Recognition of a Roseivirga YdhG-like domain by a nanobody

The site on this YdhG-like domain-containing protein from Roseivirga poses a problem of mixed chemistry. Tyrosine rings and aliphatic side chains lie among charged residues and exposed backbone, so a binder must cover nonpolar surface while paying for every polar group it takes out of water. All structures and binding effects described here come from computation, and none has been measured.

Target sequence: MGKMKSYNTVEEYFADQSSEVLNKLQQLRQCILEAAPHAEEKINYGIPCYALIENGKRDQQVMMAGYKNHISFYPFPTAIDAFKEELAPYTTGKGTVQFKIEEKLPLDLIKQIVIFRVKELNSTP

Starting nanobody: QVQLVESGGGLVQAGGSLTLSCVASGRTSSIFAMGWFRQAPGKEREFVAAIRLPDGETNYADSVKGRFTISRDDAKNTVYLQMNSLKPEETAVYYCAAALRASRGVEESDYDYWGQGTQVTVSS

Backbone model:
């Protein structure tokens, strides 16, 4: 019942998540949409993606994924770099940050990161 | 729903190089990660390299680190495996694989679709 999943919508993706993971993903989603109300919500790479420009590609999207014990937020490497000090308490990769399921999400920081990405994309000719 | 086609295999002398390609078609927006595995005669299929598409993070088997590079071209739905300094023990059928679920992409069980494989033969 959960193997070999293919999702057409974010709602389908969310329906396949545990209650705890879903709760965190919905909070992250709310942060993204509050910071970028015109973002296009879709599935790409099998996960929820938010194109910050119309038809935006990977470097013009922010994304999220649910795992058993954490969620991942993919705001792109420039955002991870720009917020390196604020993100120090969290596990990060080049273009990703992880939030443990048992911890509170840093909602204001997440919104600032999305706002940064929106401004970055609007400033690049 | 996802089809994977490998190419680029062949015969090469030890110390040589080959580039393998894997083109994905079908529901490619569902692919989270792509990877390469290999199987030598009489042995179990083993992990070689993987790339997670959302962030581009890569993972390599210890035996190939520094010599093999996985990369991708999103516009062509293609991943590549550049294999340098090839050794005779790397003679195997190389398989491309695609994972639809978020994962590290280093285990065979992470993958949902598999190509038919391409033969690589490294001669002394």
């Amino acid at each position: 019942m959960g193997k070999m999943k293919s999702y057409n919508t974010v709602e389908e993706y969310f329906a396949d998540q545990s209650s705890e993971v879903l709760n965190k993903l919905q909070q992250l989603r709310q942060c993204i949409l509050e910071a970028a109300p015109h973002a296009e919500e879709k599935i790409n790479y099998g996960i929820p993606c938010y194109a910050l420009i119309e038809n935006g590609k990977r470097d013009q999207q922010v994304m999220m994924a649910g795992y058993k014990n954490h969620i991942s937020f993919y705001p792109f490497p420039t955002a991870i770099d720009a917020f390196k000090e604020e993100l120090a308490p969290y596990t990060t990769g080049k273009g990703t940050v992880q939030f443990k399921i048992e911890e509170k999400l840093p909602l204001d920081l997440i919104k600032q990161i999305v706002i940064f990405r929106v401004k970055e994309l609007n400033s690049t000719p | 729903q996802v089809q994977l086609v490998e190419s680029g295999g062949g015969l090469v002398q030890a110390g040589g190089s080959l580039t393998l390609s894997c083109v994905a078609s079908g529901r490619t927006s569902s692919i989270f990660a792509m990877g390469w595995f290999r199987q030598a005669p009489g042995k179990e299929r083993e992990f070689v390299a993987a790339i997670r598409l959302p962030d581009g993070e890569t993972n390599y088997a210890d035996s190939v680190k520094g010599r093999f590079t996985i990369s991708r071209d999103d516009a062509k739905n293609t991943v590549y495996l550049q294999m340098n300094s090839l050794k005779p023990e790397e003679t195997a059928v190389y398989y491309c694989a695609a994972a639809l679920r978020a994962s590290r992409g280093v285990e065979e069980s992470d993958y949902d679709y598999w190509g038919q494989g391409t033969q690589v033969t490294v001669s002394s």

Residues are numbered sequentially along each chain, without an antibody numbering scheme. All changes are in the nanobody, and each mutant is built from and compared with the reference, the best design so far.

1. S30F, R101V and A102V are made in the starting nanobody. Ser30 in CDR1 grazes target Ser6, Tyr45 and Gly46; in CDR3, Arg101 brushes target Gly2 and Met4, and Ala102 rests on target Tyr67. The mutant is predicted to bind far worse and is discarded. No reliable pose emerges, so the three larger or more hydrophobic replacements cannot be judged separately.

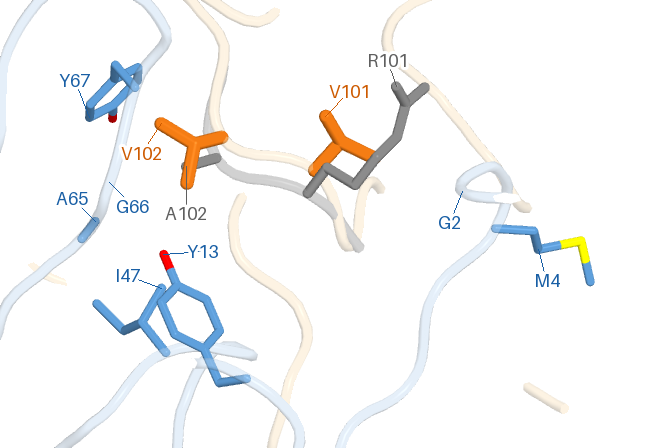
A102V and R101V, overlaid on the reference pose near target Met4, Ile47 and Tyr67, with old side chains gray, new ones orange and target residues blue. Each close-up shows one of several predicted models, with close polar atoms joined by dashes; the text counts only contacts that most of the models share.

2. D55E lengthens a CDR2 side chain lying against target Tyr74, and Y113A truncates a CDR3 residue with no lasting target contact. Together they are expected to reduce affinity sharply, and the reference stands. The complex cannot be modelled with confidence. Glutamate may fit poorly, or the lost ring may support CDR3 itself.

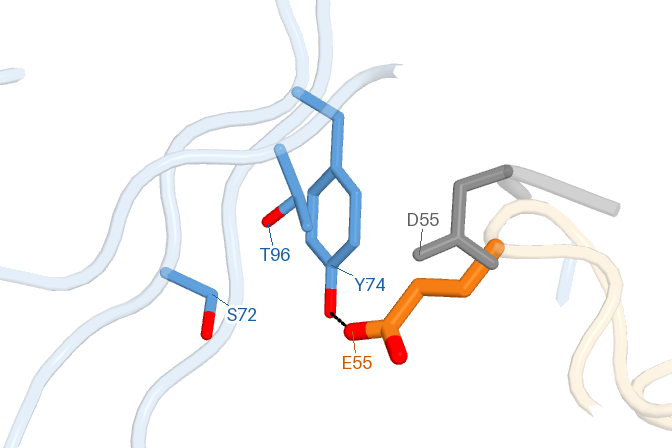
D55E beside target Ser72, Tyr74 and Thr96.

3. S29D and G56D add two carboxylates. Ser29 in CDR1 forms backbone-to-backbone hydrogen bonds with target Tyr45 and Gly46, while Gly56 in CDR2 has no steady partner. This mutant is predicted to bind better and becomes the reference. Asp29 keeps the backbone pairing, and Asp56 forms a salt bridge with target Arg58. Nanobody Arg27 also gains a hydrogen bond to the backbone of target Tyr7, and framework Asp74 packs against target Tyr45. The new ion pair is a plausible cause, although neither change is tested alone.

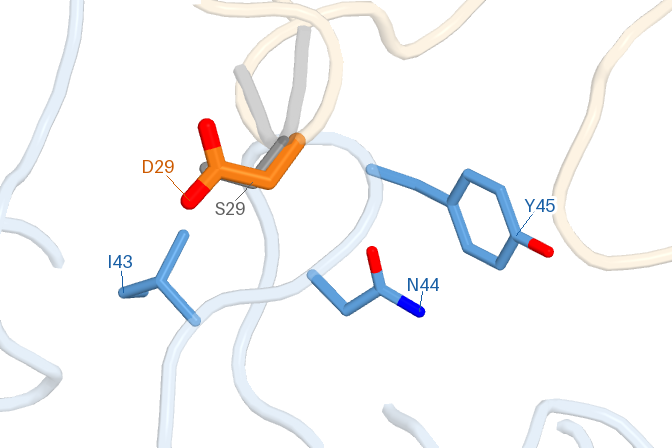
S29D beside target Ile43, Asn44 and Tyr45.

4. I31D puts a charge on a CDR1 residue that only skims target Tyr45 and Gly46. A large reduction in affinity is expected, and Ile31 stays. The mutant has no dependable pose. Such slight contacts hardly explain the result; isoleucine may shape the loop, or a carboxylate may be costly to desolvate here.

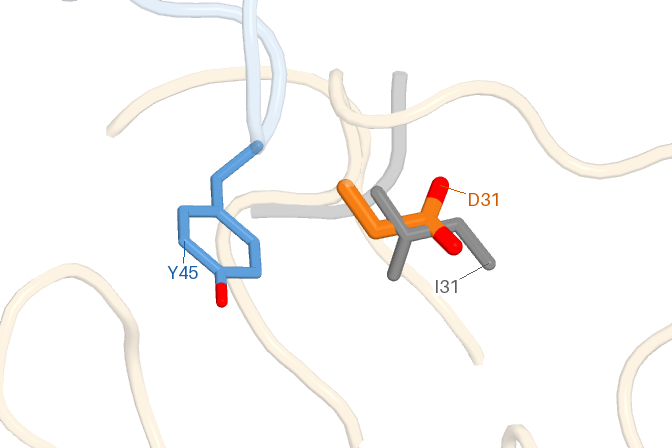
I31D, overlaid on the reference pose next to target Tyr45.

5. P54V replaces a CDR2 proline that nestles among target Tyr45, Ile47, Met63 and Tyr74 and hydrogen-bonds through its backbone to target Arg58. The mutant is predicted to bind worse, so proline is retained. Valine touches the same four residues but lacks the bond to Arg58, and a new hydrogen bond from nanobody Asp55 to target Thr96 does not compensate. Proline's ring probably holds the backbone in a shape that suits this patch.

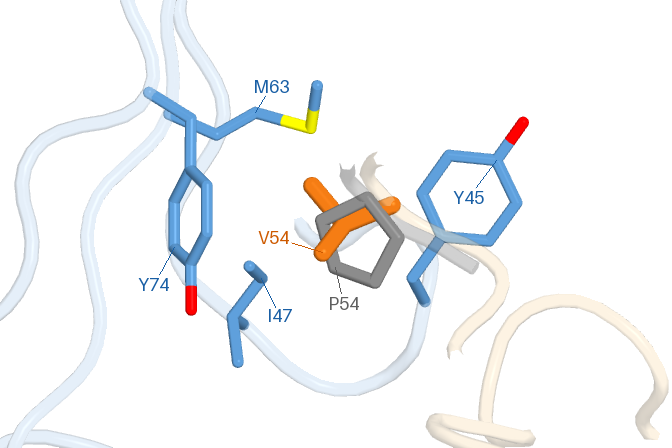
P54V among target Tyr45, Ile47, Met63 and Tyr74.

6. S103A removes a hydroxyl from a CDR3 residue in faint contact with target Tyr67. Predicted affinity is essentially unchanged, and the reference is kept. Ala103 has no steady contact, suggesting that the hydroxyl contributes little. The packing of nanobody Asp74 on target Tyr45 also disappears, so its loss is a weak explanation for any other outcome.

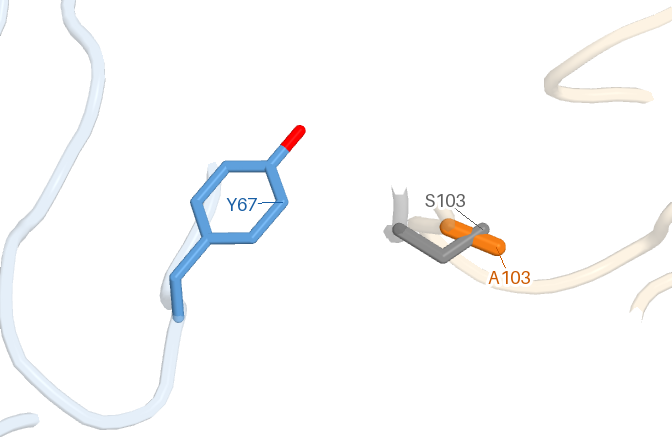
S103A near target Tyr67.

7. F32Y adds a hydroxyl to the CDR1 ring that lies on target Ile47. The change is expected to reduce affinity and is not adopted. Tyr32 keeps the packing and even gains hydrogen bonds to target Tyr67 and Tyr74. A buried hydroxyl must give up its bonds to water, and the new ones may not repay that cost.

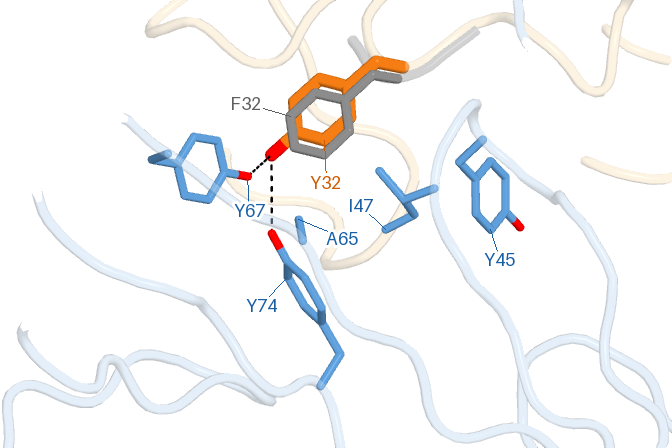
F32Y with target Ile47, Tyr67 and Tyr74.

8. S30L enlarges the serine at the edge of target Ser6, Tyr45 and Gly46, and R101E reverses the charge of an arginine that has no steady contact in this reference. The pair is predicted to bind much worse and is dropped. Without a credible pose, crowding at position 30 cannot be distinguished from an electrostatic penalty at 101.

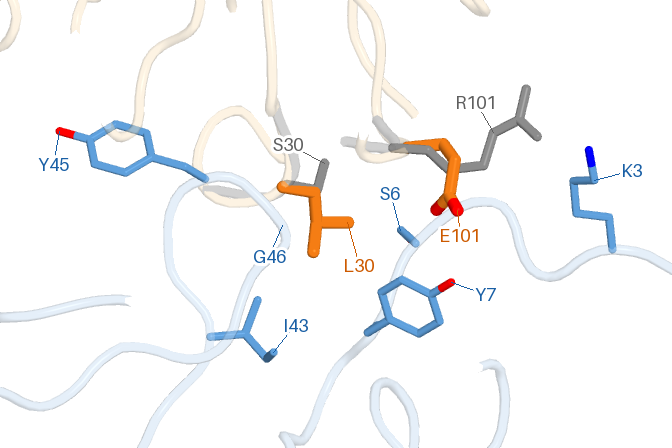
R101E and S30L, overlaid on the reference pose near target Lys3, Ser6, Tyr7 and Tyr45.

9. R27H, I31L and F32Y all fall in CDR1. Arg27 hydrogen-bonds to target Asn8 and the Tyr7 backbone, Ile31 skims target Tyr45 and Gly46, and Phe32 covers target Ile47. Affinity is expected to fall steeply, leaving the reference in place. His27 only grazes Asn8, Leu31 touches as lightly as isoleucine, and Tyr32 repeats its two hydrogen bonds. The penalty exceeds that of F32Y alone, plausibly because histidine lacks arginine's reach, though leucine may contribute.

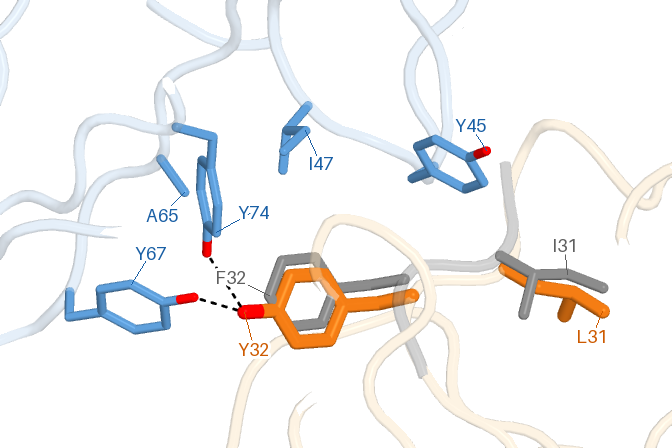
F32Y and I31L with target Tyr45, Ile47, Tyr67 and Tyr74.

10. F32Y, at the ring on target Ile47, is combined with R52Y, at a CDR2 arginine that brushes target Tyr67. The combination is predicted to bind worse and is set aside. Tyr32 again bonds to target Tyr67 and Tyr74, Tyr52 finds no lasting partner, and nanobody Leu100 and Asp112 settle against target Met4. The outcome resembles that of F32Y alone, so Tyr52 appears to offer no rescue.

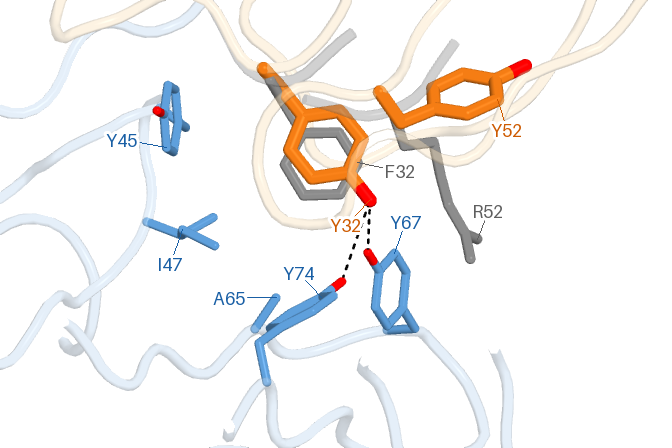
F32Y and R52Y near target Ile47, Tyr67 and Tyr74.

11. R27P, D55H and R101F alter all three CDRs. Arg27 bonds to target Tyr7 and Asn8, Asp55 lies against target Tyr74 and Thr96, and Arg101 has no steady partner. These changes are expected to reduce affinity greatly, and none is kept. The pose is too uncertain to assign a cause, although proline cannot donate the hydrogen bonds that arginine does.

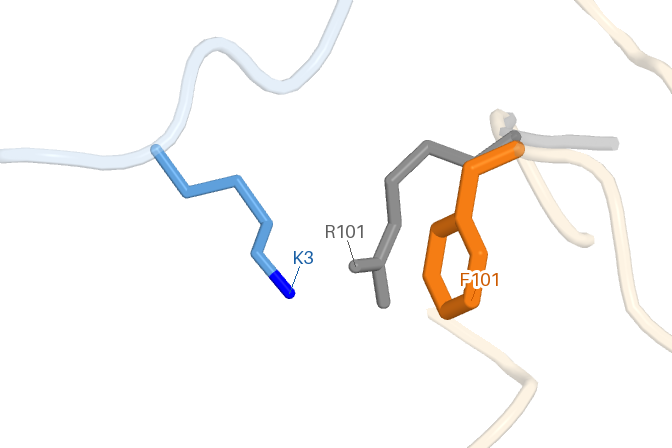
R101F, overlaid on the reference pose near target Lys3.

12. R27E reverses the charge of the residue bonded to target Tyr7 and Asn8, while R52G strips away the side chain brushing target Tyr67. The mutant is predicted to bind far worse and goes no further. Neither new residue holds a contact, and the nanobody shifts: Asp29 loses its backbone pairing with target Tyr45 and Gly46, and Phe32 slides from target Ile47 to Tyr45. Arg27 may help keep CDR1 in register, though glycine could also loosen CDR2.

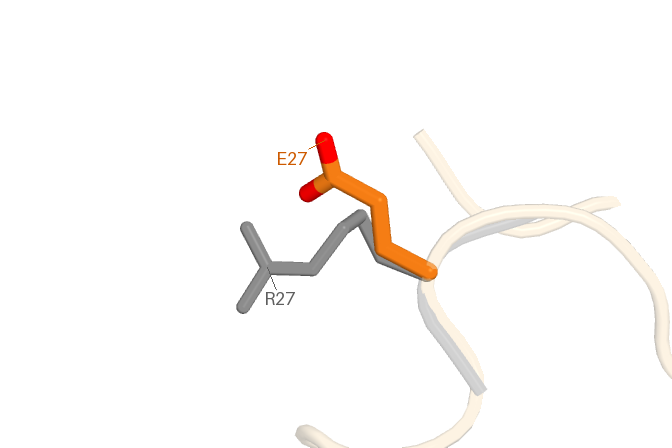
R27E, with the reference overlaid on the mutant's pose and no target residue near enough to draw.

13. F32P, R52K and P54R replace the ring on target Ile47, the arginine near target Tyr67 and the proline among target Tyr45, Ile47, Met63 and Tyr74. Much weaker binding is predicted, and the reference holds. No trustworthy pose is found. Losing both contacts with Ile47 is a likely cause, compounded perhaps by a positive charge introduced near target Arg58.

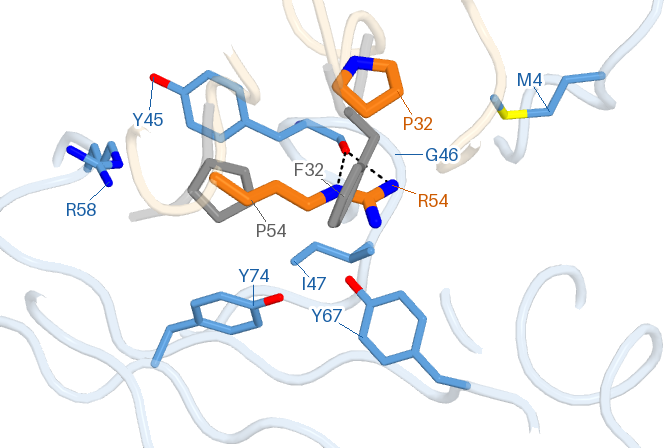
P54R and F32P with target Tyr45, Ile47, Arg58 and Tyr74.

14. R27K, S30A and F32R change the CDR1 residues that, respectively, bond to target Tyr7 and Asn8, graze target Ser6, Tyr45 and Gly46, and cover target Ile47. The set is expected to reduce affinity severely and is rejected. Its placement is uncertain. A charge on nonpolar Ile47 is the chemical suspect, but the two milder changes are not cleared.

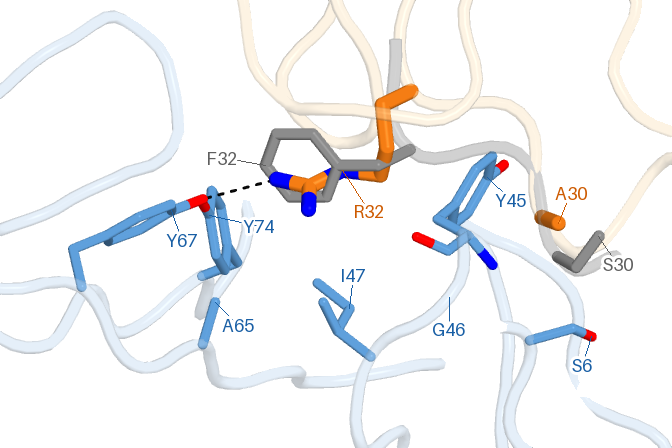
F32R and S30A near target Ser6, Tyr45, Ile47 and Tyr67.

15. S30Y and I31F install aromatic rings at two CDR1 positions that lightly touch target Tyr45 and Gly46, with Ser30 also near target Ser6. This mutant is predicted to bind worse and is not carried forward. Tyr30 packs against target Tyr7 and Ile43 and hydrogen-bonds to Asn8, while Phe31 only grazes Tyr45. However, nanobody Arg27 and Asp29 lose their bonds to the backbone of target Tyr7 and Gly46, respectively. The added bulk seems to displace more useful interactions than it creates.

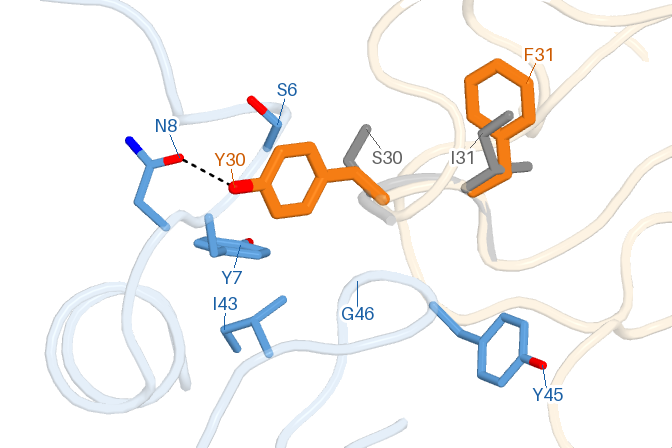
S30Y and I31F with target Tyr7, Asn8, Ile43 and Tyr45.

16. D112I replaces a CDR3 aspartate that forms a salt bridge with target Lys5. The change is expected to enhance affinity, and the mutant becomes the reference. Ile112 packs against target Met4. An exposed ion pair often gains little over solvation by water, so covering methionine's nonpolar side chain is probably the better exchange.

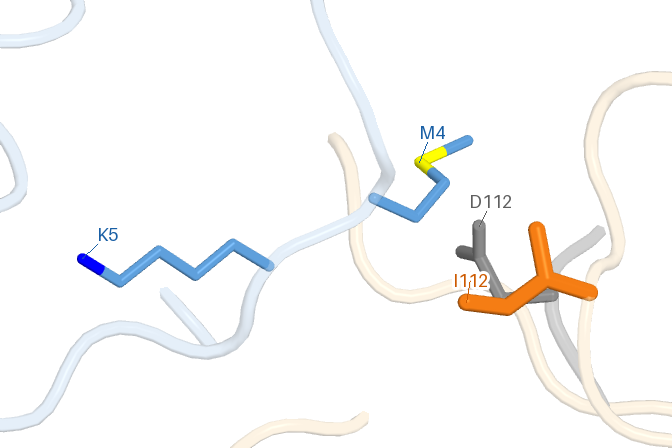
D112I beside target Met4 and Lys5.

17. F32D substitutes a carboxylate for the ring on target Ile47. It is predicted to bind far worse, so Phe32 remains. Asp32 leaves Ile47 and merely brushes target Tyr45. Nanobody Arg27 loses its bond to the target Tyr7 backbone, and Arg101 loses a hydrogen bond to Tyr7 and a salt bridge to target Asp16, both present in the current reference. Nanobody Leu100 gains contact with target Met4, but the nonpolar anchor at position 32 appears to matter more.

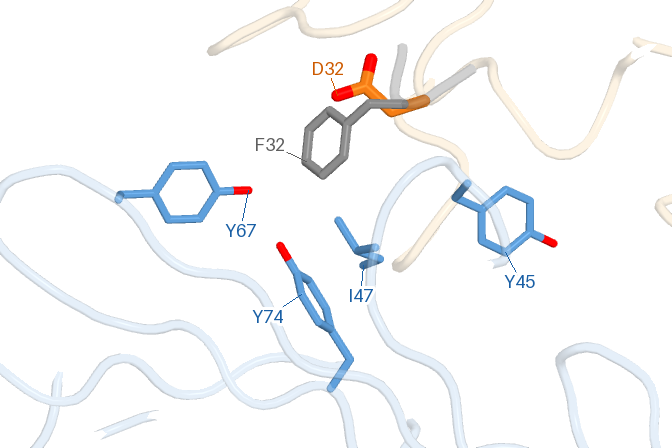
F32D with target Tyr45, Ile47, Tyr67 and Tyr74.

18. R52I replaces the CDR2 arginine that brushes target Tyr67, while A99G and R104E alter CDR3 residues with no steady target contact. The three together are expected to enhance affinity and are adopted. None of the new residues holds a contact, but nanobody Leu100 now packs on target Met4. That contact also appears in mutants 10 and 17, so it does not suffice as an explanation. Altered loop shape or less positive charge may help, and no single change can be credited.

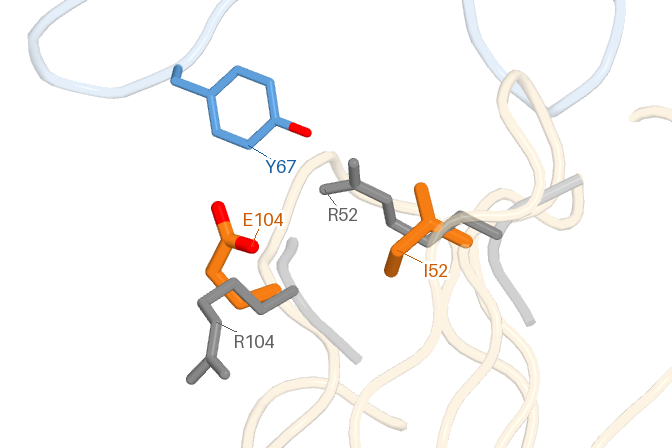
R52I and R104E near target Tyr67.

Mutant 18 is the best design overall, carrying S29D, R52I, G56D, A99G, R104E and D112I. It is predicted to bind far better than the starting nanobody, and its interface is modelled with confidence.

Final nanobody: QVQLVESGGGLVQAGGSLTLSCVASGRTDSIFAMGWFRQAPGKEREFVAAIILPDDETNYADSVKGRFTISRDDAKNTVYLQMNSLKPEETAVYYCAAGLRASEGVEESDYIYWGQGTQVTVSS

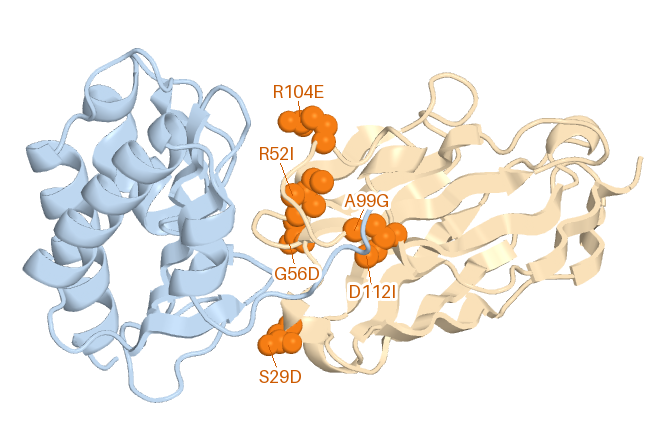
The final complex, with the target pale blue, the nanobody pale orange and side chains that differ from the start as orange spheres.

The predictions favor a nonpolar center, with nanobody Phe32 on target Ile47 and a rigid Pro54 among target Tyr45, Ile47, Met63 and Tyr74. Beside them, nanobody Leu53, Asp55 and Ala102 rest on target Tyr45, Tyr74 and Tyr67, respectively. Target Met4 is best met by aliphatic side chains at nanobody positions 100 and 112, even at the price of a salt bridge.

Around this center, the favored design has a long hydrogen-bond donor, Arg27, reaching target Tyr7 and Asn8, and a backbone at position 29 paired with target Tyr45 and Gly46. A small Ser30 bonds to target Ser6, Asp56 answers target Arg58, and Arg101 engages target Tyr7 and Asp16. Support for these choices is less direct, since none is varied alone.

The predictions argue against a hydroxyl or charge at position 32, a carboxylate at 31, loss of the proline at 54 and, more tentatively, bulk at 30 or replacement of Arg27. Added contacts offer no expected benefit here when they come at the expense of the nonpolar center or the backbone hydrogen bonds that hold CDR1.